Shaping a minibinder for a Nocardia PucR family regulator

Our target was a PucR family transcriptional regulator from Nocardia, possibly a single domain of it. The site combined an exposed beta strand, a neighbouring helix and nearby loops.

Target sequence: MIAENMPDTFAATITFAACDQLPTAVTHADELLEIVLRLGLRPGLYRFQDLALEYQLTRPGPARDRLAAEIAQLNSRSKLRETLRSYIASNGSRGCTARSLKVHPNTVDYRLSQITRLTGSNPVHPEGMWRLRSALLVHTFLETRPVAGADSVGYHDSTGRG

We began with this 80-residue minibinder: MFYILRIRMKPDIILEEPNFKESGDNIVVPIDGPFSDDEDKDKDGNYKKVNIIIKSDLDEDEVTKFVEKWLERTEEKNKQ

The predicted pose of the binder on its target:
């Protein structure tokens, strides 16, 4: 049984290196920990391999900025964002999405088309699904505030509008 | 080989000392010292950070399993 205290007990990351790569491994462990905390991942021990995708997607720079901009079109469209989240959670199942949201499947189709129009990515296709899942991850990361003292030293743009 | 472990936890959590006897060649060298750092007190969520370096000839899977067991034991003790 995992008590609610347990989810807040640990966030841990582990990296490894030979002696001459030690500073890089320390930096990676810190960055991975920030990702765990800002994405609200389950308590546990994470290795670099476990978070490689999240690490790459959340690095400051033009790729992160583009993904953030892509999903920002849904900021004022809570029903579309909820539909996208449900569609992703059901691995692209229209039927499961319609049931979960208690709407007709045609409503799901309409909302997915609106998501495509606003974001430029079609979640029905595998490429669009990957894009939107990645963009949503970046959005969650940027929406949360950085942990104190864990800010990117060379970057002041880690928060967007936080 | 060096393994860098970063942990953020609530300040009332008491880390169990790793069992070096059972780990064999593992050497644990706390950088920030999980038991000596007053600087970890933040006023907000009252979380503390623990930095641990493990020097070991064991491979990544073995060290990771050791750390996982250690953290699970710590969690168990703090449930009580």
């Amino acid at each position: 049984m995992i008590a609610e205290n347990m989810p807040d007990t640990f966030a841990a990351t582990i990296t490894f290196a030979a002696c001459d790569q030690l500073p890089t491994a320390v930096t990676h462990a810190d960055e991975l920990l920030e990702i765990v905390l800002r994405l609200g991942l389950r308590p546990g021990l994470y290795r670099f391999q476990d978070l490689a995708l999240e690490y790459q997607l959340t690095r400051p720079g033009p790729a992160r900025d583009r993904l953030a901009a892509e999903i920002a079109q849904l900021n004022s469209r809570s029903k579309l964002r909820e539909t996208l989240r449900s569609y992703i959670a059901s691995n692209g199942s229209r039927g499961c999405t319609a049931r979960s949201l208690k709407v007709h499947p045609n409503t799901v189709d309409y909302r997915l088309s609106q998501i495509t129009r606003l974001t430029g990515s079609n979640p029905v296709h595998p490429e669009g699904m990957w894009r939107l899942r990645s963009a949503l991850l970046v959005h969650t990361f940027l929406e949360t505030r950085p942990v104190a003292g864990a800010d990117s030293v060379g970057y002041h743009d880690s928060t967007g509008r936080g | 080989m060096f393994y860098i472990l970063r942990i953020r936890m609530k300040p009332d959590i008491i880390l169990e000392e790793p069992n070096f006897k059972e780990s064999g060649d593992n050497i644990v060298v706390p950088i920030d010292g999980p038991f000596s750092d007053d600087e970890d007190k933040d006023k907000d969520g009252n979380y503390k950070k623990v930095n641990i370096i493990i020097k070991s000839d064991l491979d990544e899977d073995e060290v990771t399993k050791f750390v996982e067991k250690w953290l699970e034991r710590t969690e168990e003790k703090n449930k009580q």

Its first strand paired with the target's strand from Ala11 to Ala17, and its helix lay against the target's Phe10, Leu45 and Arg47. All structures and binding effects here were computed from models, and none was measured. Each step placed substitutions in the best binder so far, which I'll call the template.

1. We opened with T64W/K79F. In the binder's helix, Thr64 rested on the target's Arg47, and Lys79 on its Met6. Afterwards, the binder was predicted to hold on about as tightly as the template, which stayed. Trp64 reached the target's Ile14, Leu45, Tyr46 and Arg47, but Phe79 found no lasting partner and contacts slipped elsewhere. Gains and losses may have cancelled.

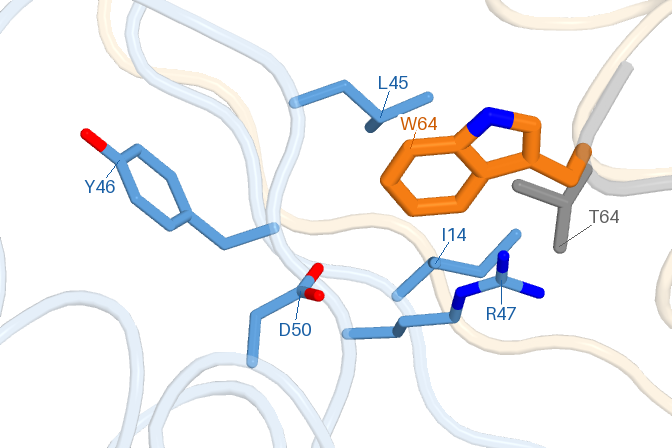
T64W beside the target's Ile14, Leu45, Tyr46 and Arg47, with the old side chain gray, the new one orange and target residues blue. Only one of the repeated predictions is pictured each time, with dashes for its possible hydrogen bonds; only those that persist from model to model count as bonds in the text.

2. Next came R8E/K49E. The binder's Arg8 made a backbone hydrogen bond to the target's Ala11 and touched Leu37 and Val147, while Lys49, on the binder's third strand, grazed Ala148. Think of this pair as neutral for predicted binding; we did not keep it. Glu8 retained the backbone bond and Leu37, and Glu49 brushed Leu33. Neither positive charge had formed a salt bridge with the target, perhaps explaining why both could be reversed.

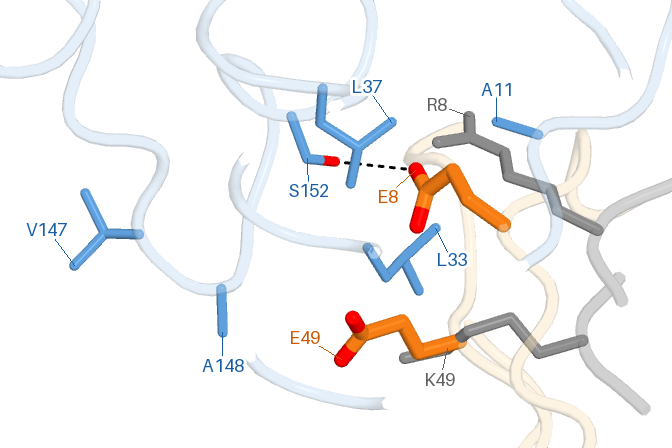
R8E and K49E with the target's Ala11, Leu33, Leu37, Val147 and Ala148.

3. I4L/I7A changed the pairing strand. The binder's Ile4 sat against Leu22, Ala25, Val26 and Ala29 of the target helix, and Ile7 against the target's Phe10 and Ala12. My guess, from the model, is that this weakened binding. Leu4 lost Leu22 and Ala25, and Ala7 lost Phe10. Less buried hydrophobic surface was the likely cost, though either substitution could have been responsible.

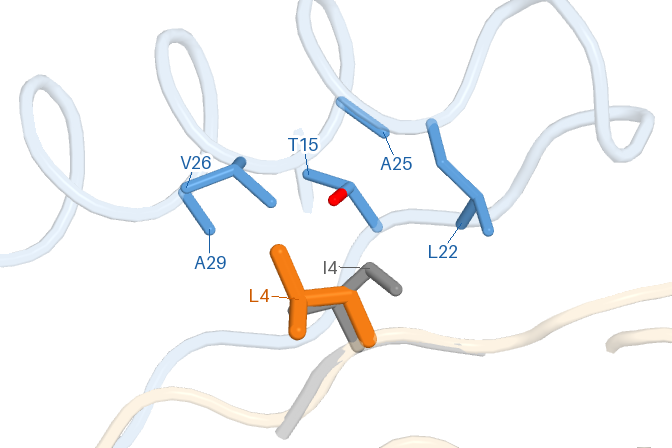
I4L with the target's Thr15, Leu22, Ala25, Val26 and Ala29.

4. We then tried F2L/R6G. The binder's Phe2 covered the target's Cys19 and Leu22; Arg6 lay across the target's Ala29 and formed a salt bridge with Asp30. The computed verdict was a loss. Both backbone bonds survived, but Leu2 missed Leu22 and Gly6 had no side chain to offer. The binder's Lys49 picked up Asp30 and its Ile53 picked up Leu22, apparently without making up the difference.

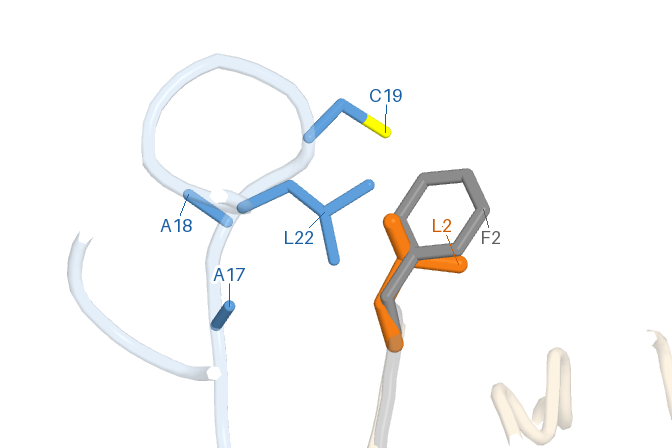
F2L with the target's Ala17, Ala18, Cys19 and Leu22.

5. I4E/R8K returned to the binder's Ile4, on the target helix, and Arg8, by the target's Leu37 and Val147. After these substitutions, the modelled grip was looser than the template's. Glu4 lost Leu22, and Lys8 lost Val147. Since step 2 had tolerated losing Val147, I suspect the carboxylate, which is costly to strip of water on a hydrophobic patch.

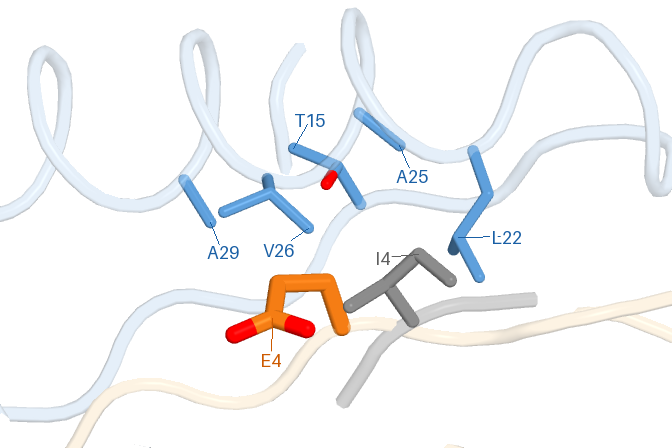
I4E with the target's Thr15, Leu22, Ala25, Val26 and Ala29.

6. In L5W/D61E, the binder's Leu5 had only skimmed the target's Ala12, Thr13, Ile14 and Leu45, while Asp61, in a loop, had a salt bridge to its Arg47. Think of this as a large downgrade in predicted binding. The model could not place the binder reliably, so no new contacts could be read. Tryptophan may have been too bulky between the partners, but it was never tried alone.

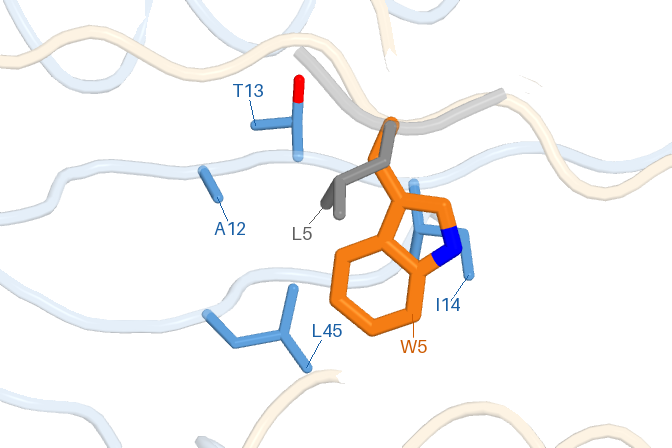
L5W with the target's Ala12, Thr13, Ile14 and Leu45.

7. K49F/T64P replaced the binder's Lys49, which grazed the target's Ala148, and Thr64, which leaned on its Arg47. My reading of the prediction is that binding strengthened, and this became the template. Phe49 settled against the target's Leu33, Leu37, Val147 and Ala148, while Pro64 touched Ile14 as well as Arg47. The binder's Arg6 also gained Leu33, though Arg8 let go of Val147. An aromatic ring suits that nonpolar cluster, and proline can fit the start of a helix, so either or both may have helped.

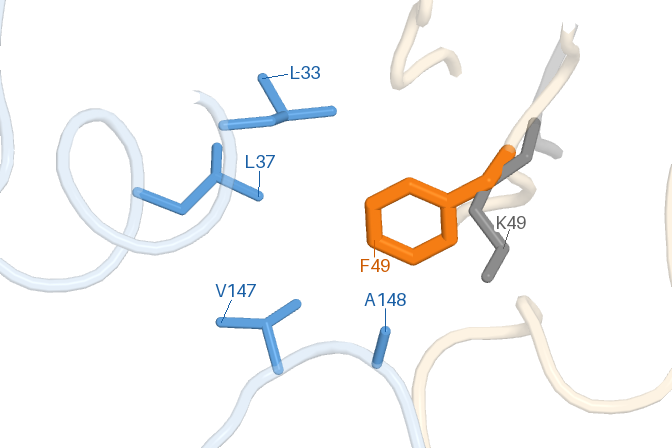
K49F with the target's Leu33, Leu37, Val147 and Ala148.

8. Next was R6N/P64V. The binder's Arg6 now spanned the target's Ala29, Asp30 and Leu33, keeping its salt bridge, and Pro64 touched Ile14 and Arg47. The prediction came back as a loss. Asn6 hydrogen-bonded to Asp30 but gave up the charge pairing and the packing, and Val64 lost Ile14. A short, neutral amide probably could not do both of arginine's jobs, although Val64 may have shared the blame.

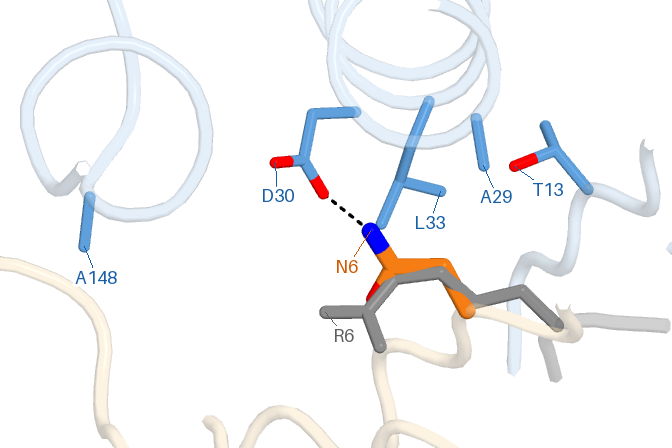
R6N with the target's Thr13, Ala29, Asp30 and Leu33.

9. F2Y/I13V altered the binder's Phe2, on the target's Cys19 and Leu22, and Ile13, a loop residue against its Phe10. Afterwards, the binder was expected to hold about as firmly as the template, so we kept neither substitution. Tyr2 and Val13 had the same partners as before, as one might expect from such similar side chains.

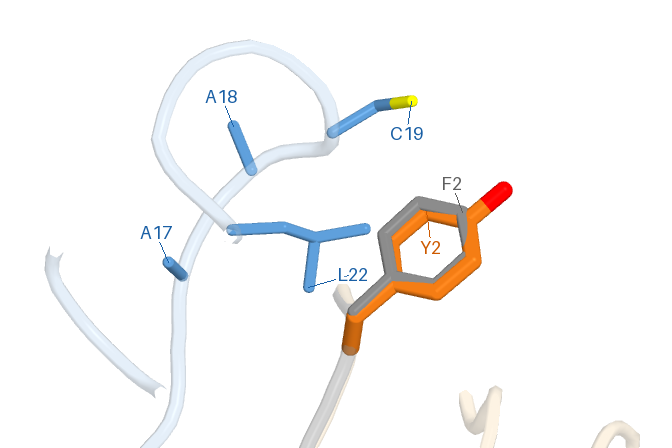
F2Y with the target's Ala17, Ala18, Cys19 and Leu22.

10. Then came M1Q/R6W. The binder's Met1 lay on the target's Phe16 and Ala17, and Arg6 held its Asp30 while touching Ala29 and Leu33. Count this as a steep downgrade in modelled binding. Gln1 kept only Phe16. Trp6 still touched Ala29 and Asp30, but lost Leu33 and the salt bridge. Covering an acid with an uncharged ring was plausibly costly, and the more polar first residue may have added to that.

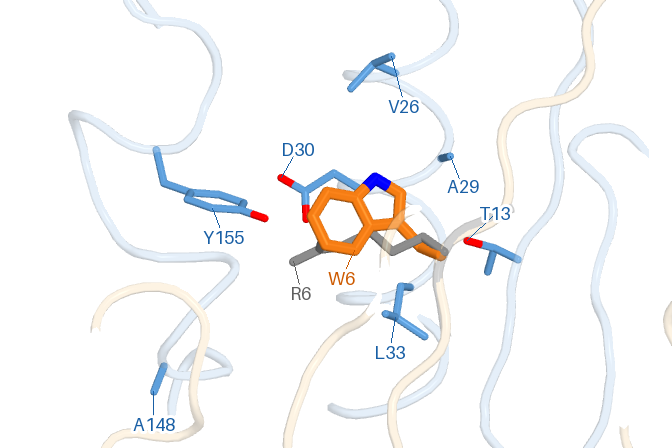
R6W with the target's Thr13, Val26, Ala29, Asp30 and Leu33.

11. E39L/D42I changed two acidic residues in a binder loop, where Glu39 brushed the target's Gly149 and Asp42 its Val147. My guess, following the prediction, is that binding weakened. Leu39 came only lightly against the target's Asp30 and Leu37, and Ile42 had no consistent partner. Such faint contacts did not explain the result; perhaps this loop preferred polar side chains.

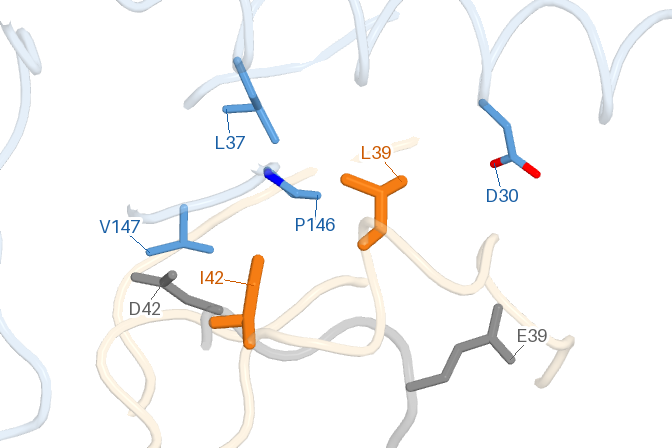
E39L and D42I near the target's Asp30, Leu37, Pro146 and Val147, with the old binder laid onto the new pose.

12. R6I/L15A replaced the binder's Arg6, partner of the target's Asp30, and Leu15, a loop residue just reaching its Phe10. The computed verdict was a heavy loss. The binder took a different pose: Ile6 bonded to the backbone of the target's Thr15 instead of Thr13 and lay on Leu22, Val26 and Ala29, where Ile4 had been. Ala15 had no stable contact. The strand seemed to have slid two residues, suggesting that Arg6 had helped set its register.

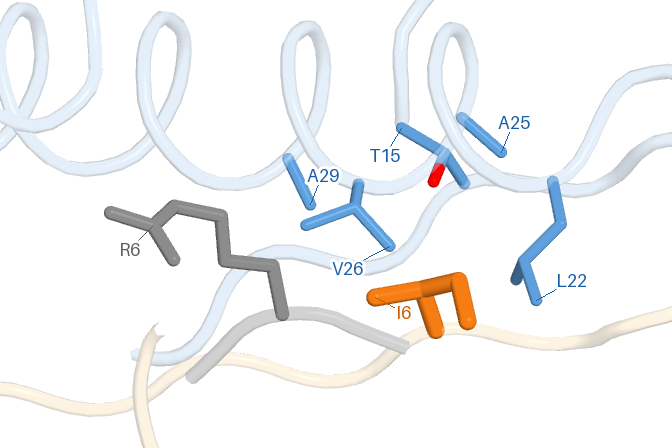
R6I with the target's Thr15, Leu22, Val26 and Ala29, the old binder laid onto the new pose.

13. In E39K/E75L, the binder's Glu39 had skimmed the target's Gly149, and Glu75, in the binder's helix, had rested on its Thr9. Afterwards, the predicted hold was about as tight as that of the template, which remained. Lys39 formed a salt bridge with the target's Asp30, and Leu75 reached Phe10, but the binder's Ile13 and Thr74 lost that ring. The new contacts may simply have duplicated or displaced existing ones.

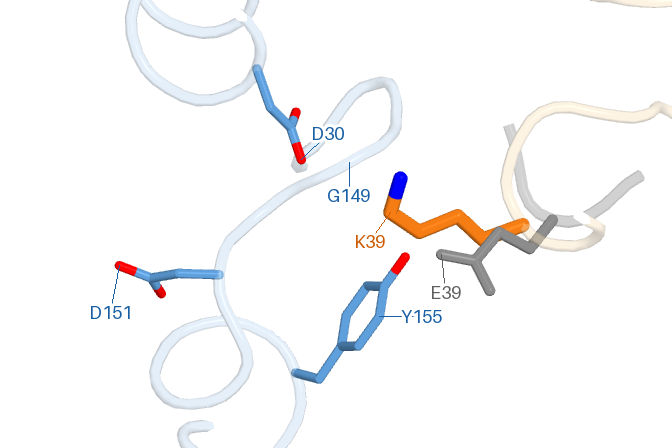
E39K with the target's Asp30, Gly149, Asp151 and Tyr155.

14. F2Y/F35Y added a hydroxyl to two binder rings: Phe2, on the target's Cys19 and Leu22, and Phe35, in a loop with no regular target contact. Think of this as an upgrade in predicted binding; it became the template. Tyr2 kept the same partners and Tyr35 gained none, so their contacts gave no explanation. F2Y had been part of a neutral pair in step 9, hinting at an indirect effect of Tyr35, but neither was tested alone.

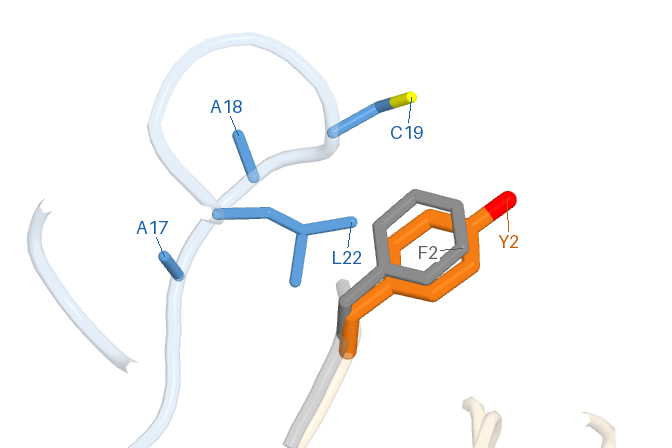
F2Y with the target's Ala17, Ala18, Cys19 and Leu22.

15. I4T/K48Q changed the binder's Ile4, still on the target helix, and Lys48, a loop residue that hydrogen-bonded to the backbone of the target's Val147 and Gly149 and formed a salt bridge with Asp151. My reading of the model is that binding weakened. Thr4 lost Leu22 and Ala25, Gln48 kept no lasting contact, and the binder's Asp40 released Gly149. Both the thinner packing and the lost hold on the target's tail probably mattered.

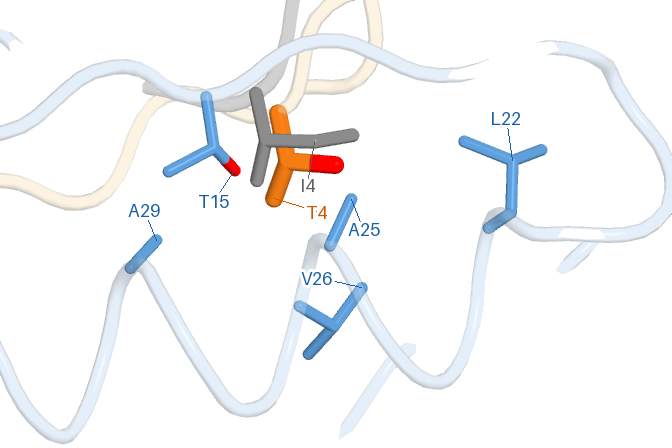
I4T with the target's Thr15, Leu22, Ala25, Val26 and Ala29.

The best design was the template from step 14, carrying F2Y/F35Y/K49F/T64P. Its interface was modelled with confidence, and it was predicted to bind far better than the starting binder.

Final sequence: MYYILRIRMKPDIILEEPNFKESGDNIVVPIDGPYSDDEDKDKDGNYKFVNIIIKSDLDEDEVPKFVEKWLERTEEKNKQ

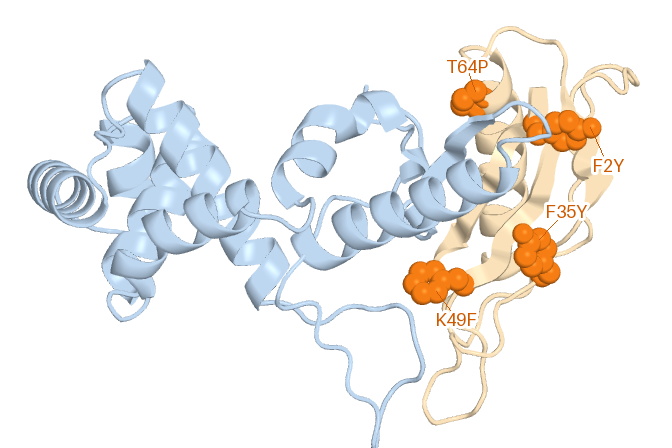
The whole final complex, with the target pale blue, the binder pale orange and side chains that differ from the start as orange spheres.

So what did this target want? Bearing in mind that substitutions always came in pairs, the predictions favored a binder strand paired in register with the target's Ala11 to Ala17. That strand carried an aromatic ring at position 2 for the target's Cys19 and Leu22, isoleucine at 4 for its hydrophobic helix face, a sizeable nonpolar group at 7 for Phe10, and arginine at 6 to cross Ala29 and Leu33 and pair with Asp30. Position 8 seemed more forgiving.

Beyond the strand, the predictions favored phenylalanine at binder position 49 against the target's Leu33, Leu37, Val147 and Ala148, together with proline at 64 beside Arg47. They also favored keeping lysine at 48 for the target's Asp151 and, for reasons unclear, tyrosines at 2 and 35 together. They argued against replacing Ile4 or Arg6, against hydrophobic residues at 39 and 42 together, and, tentatively, against bulk at position 5.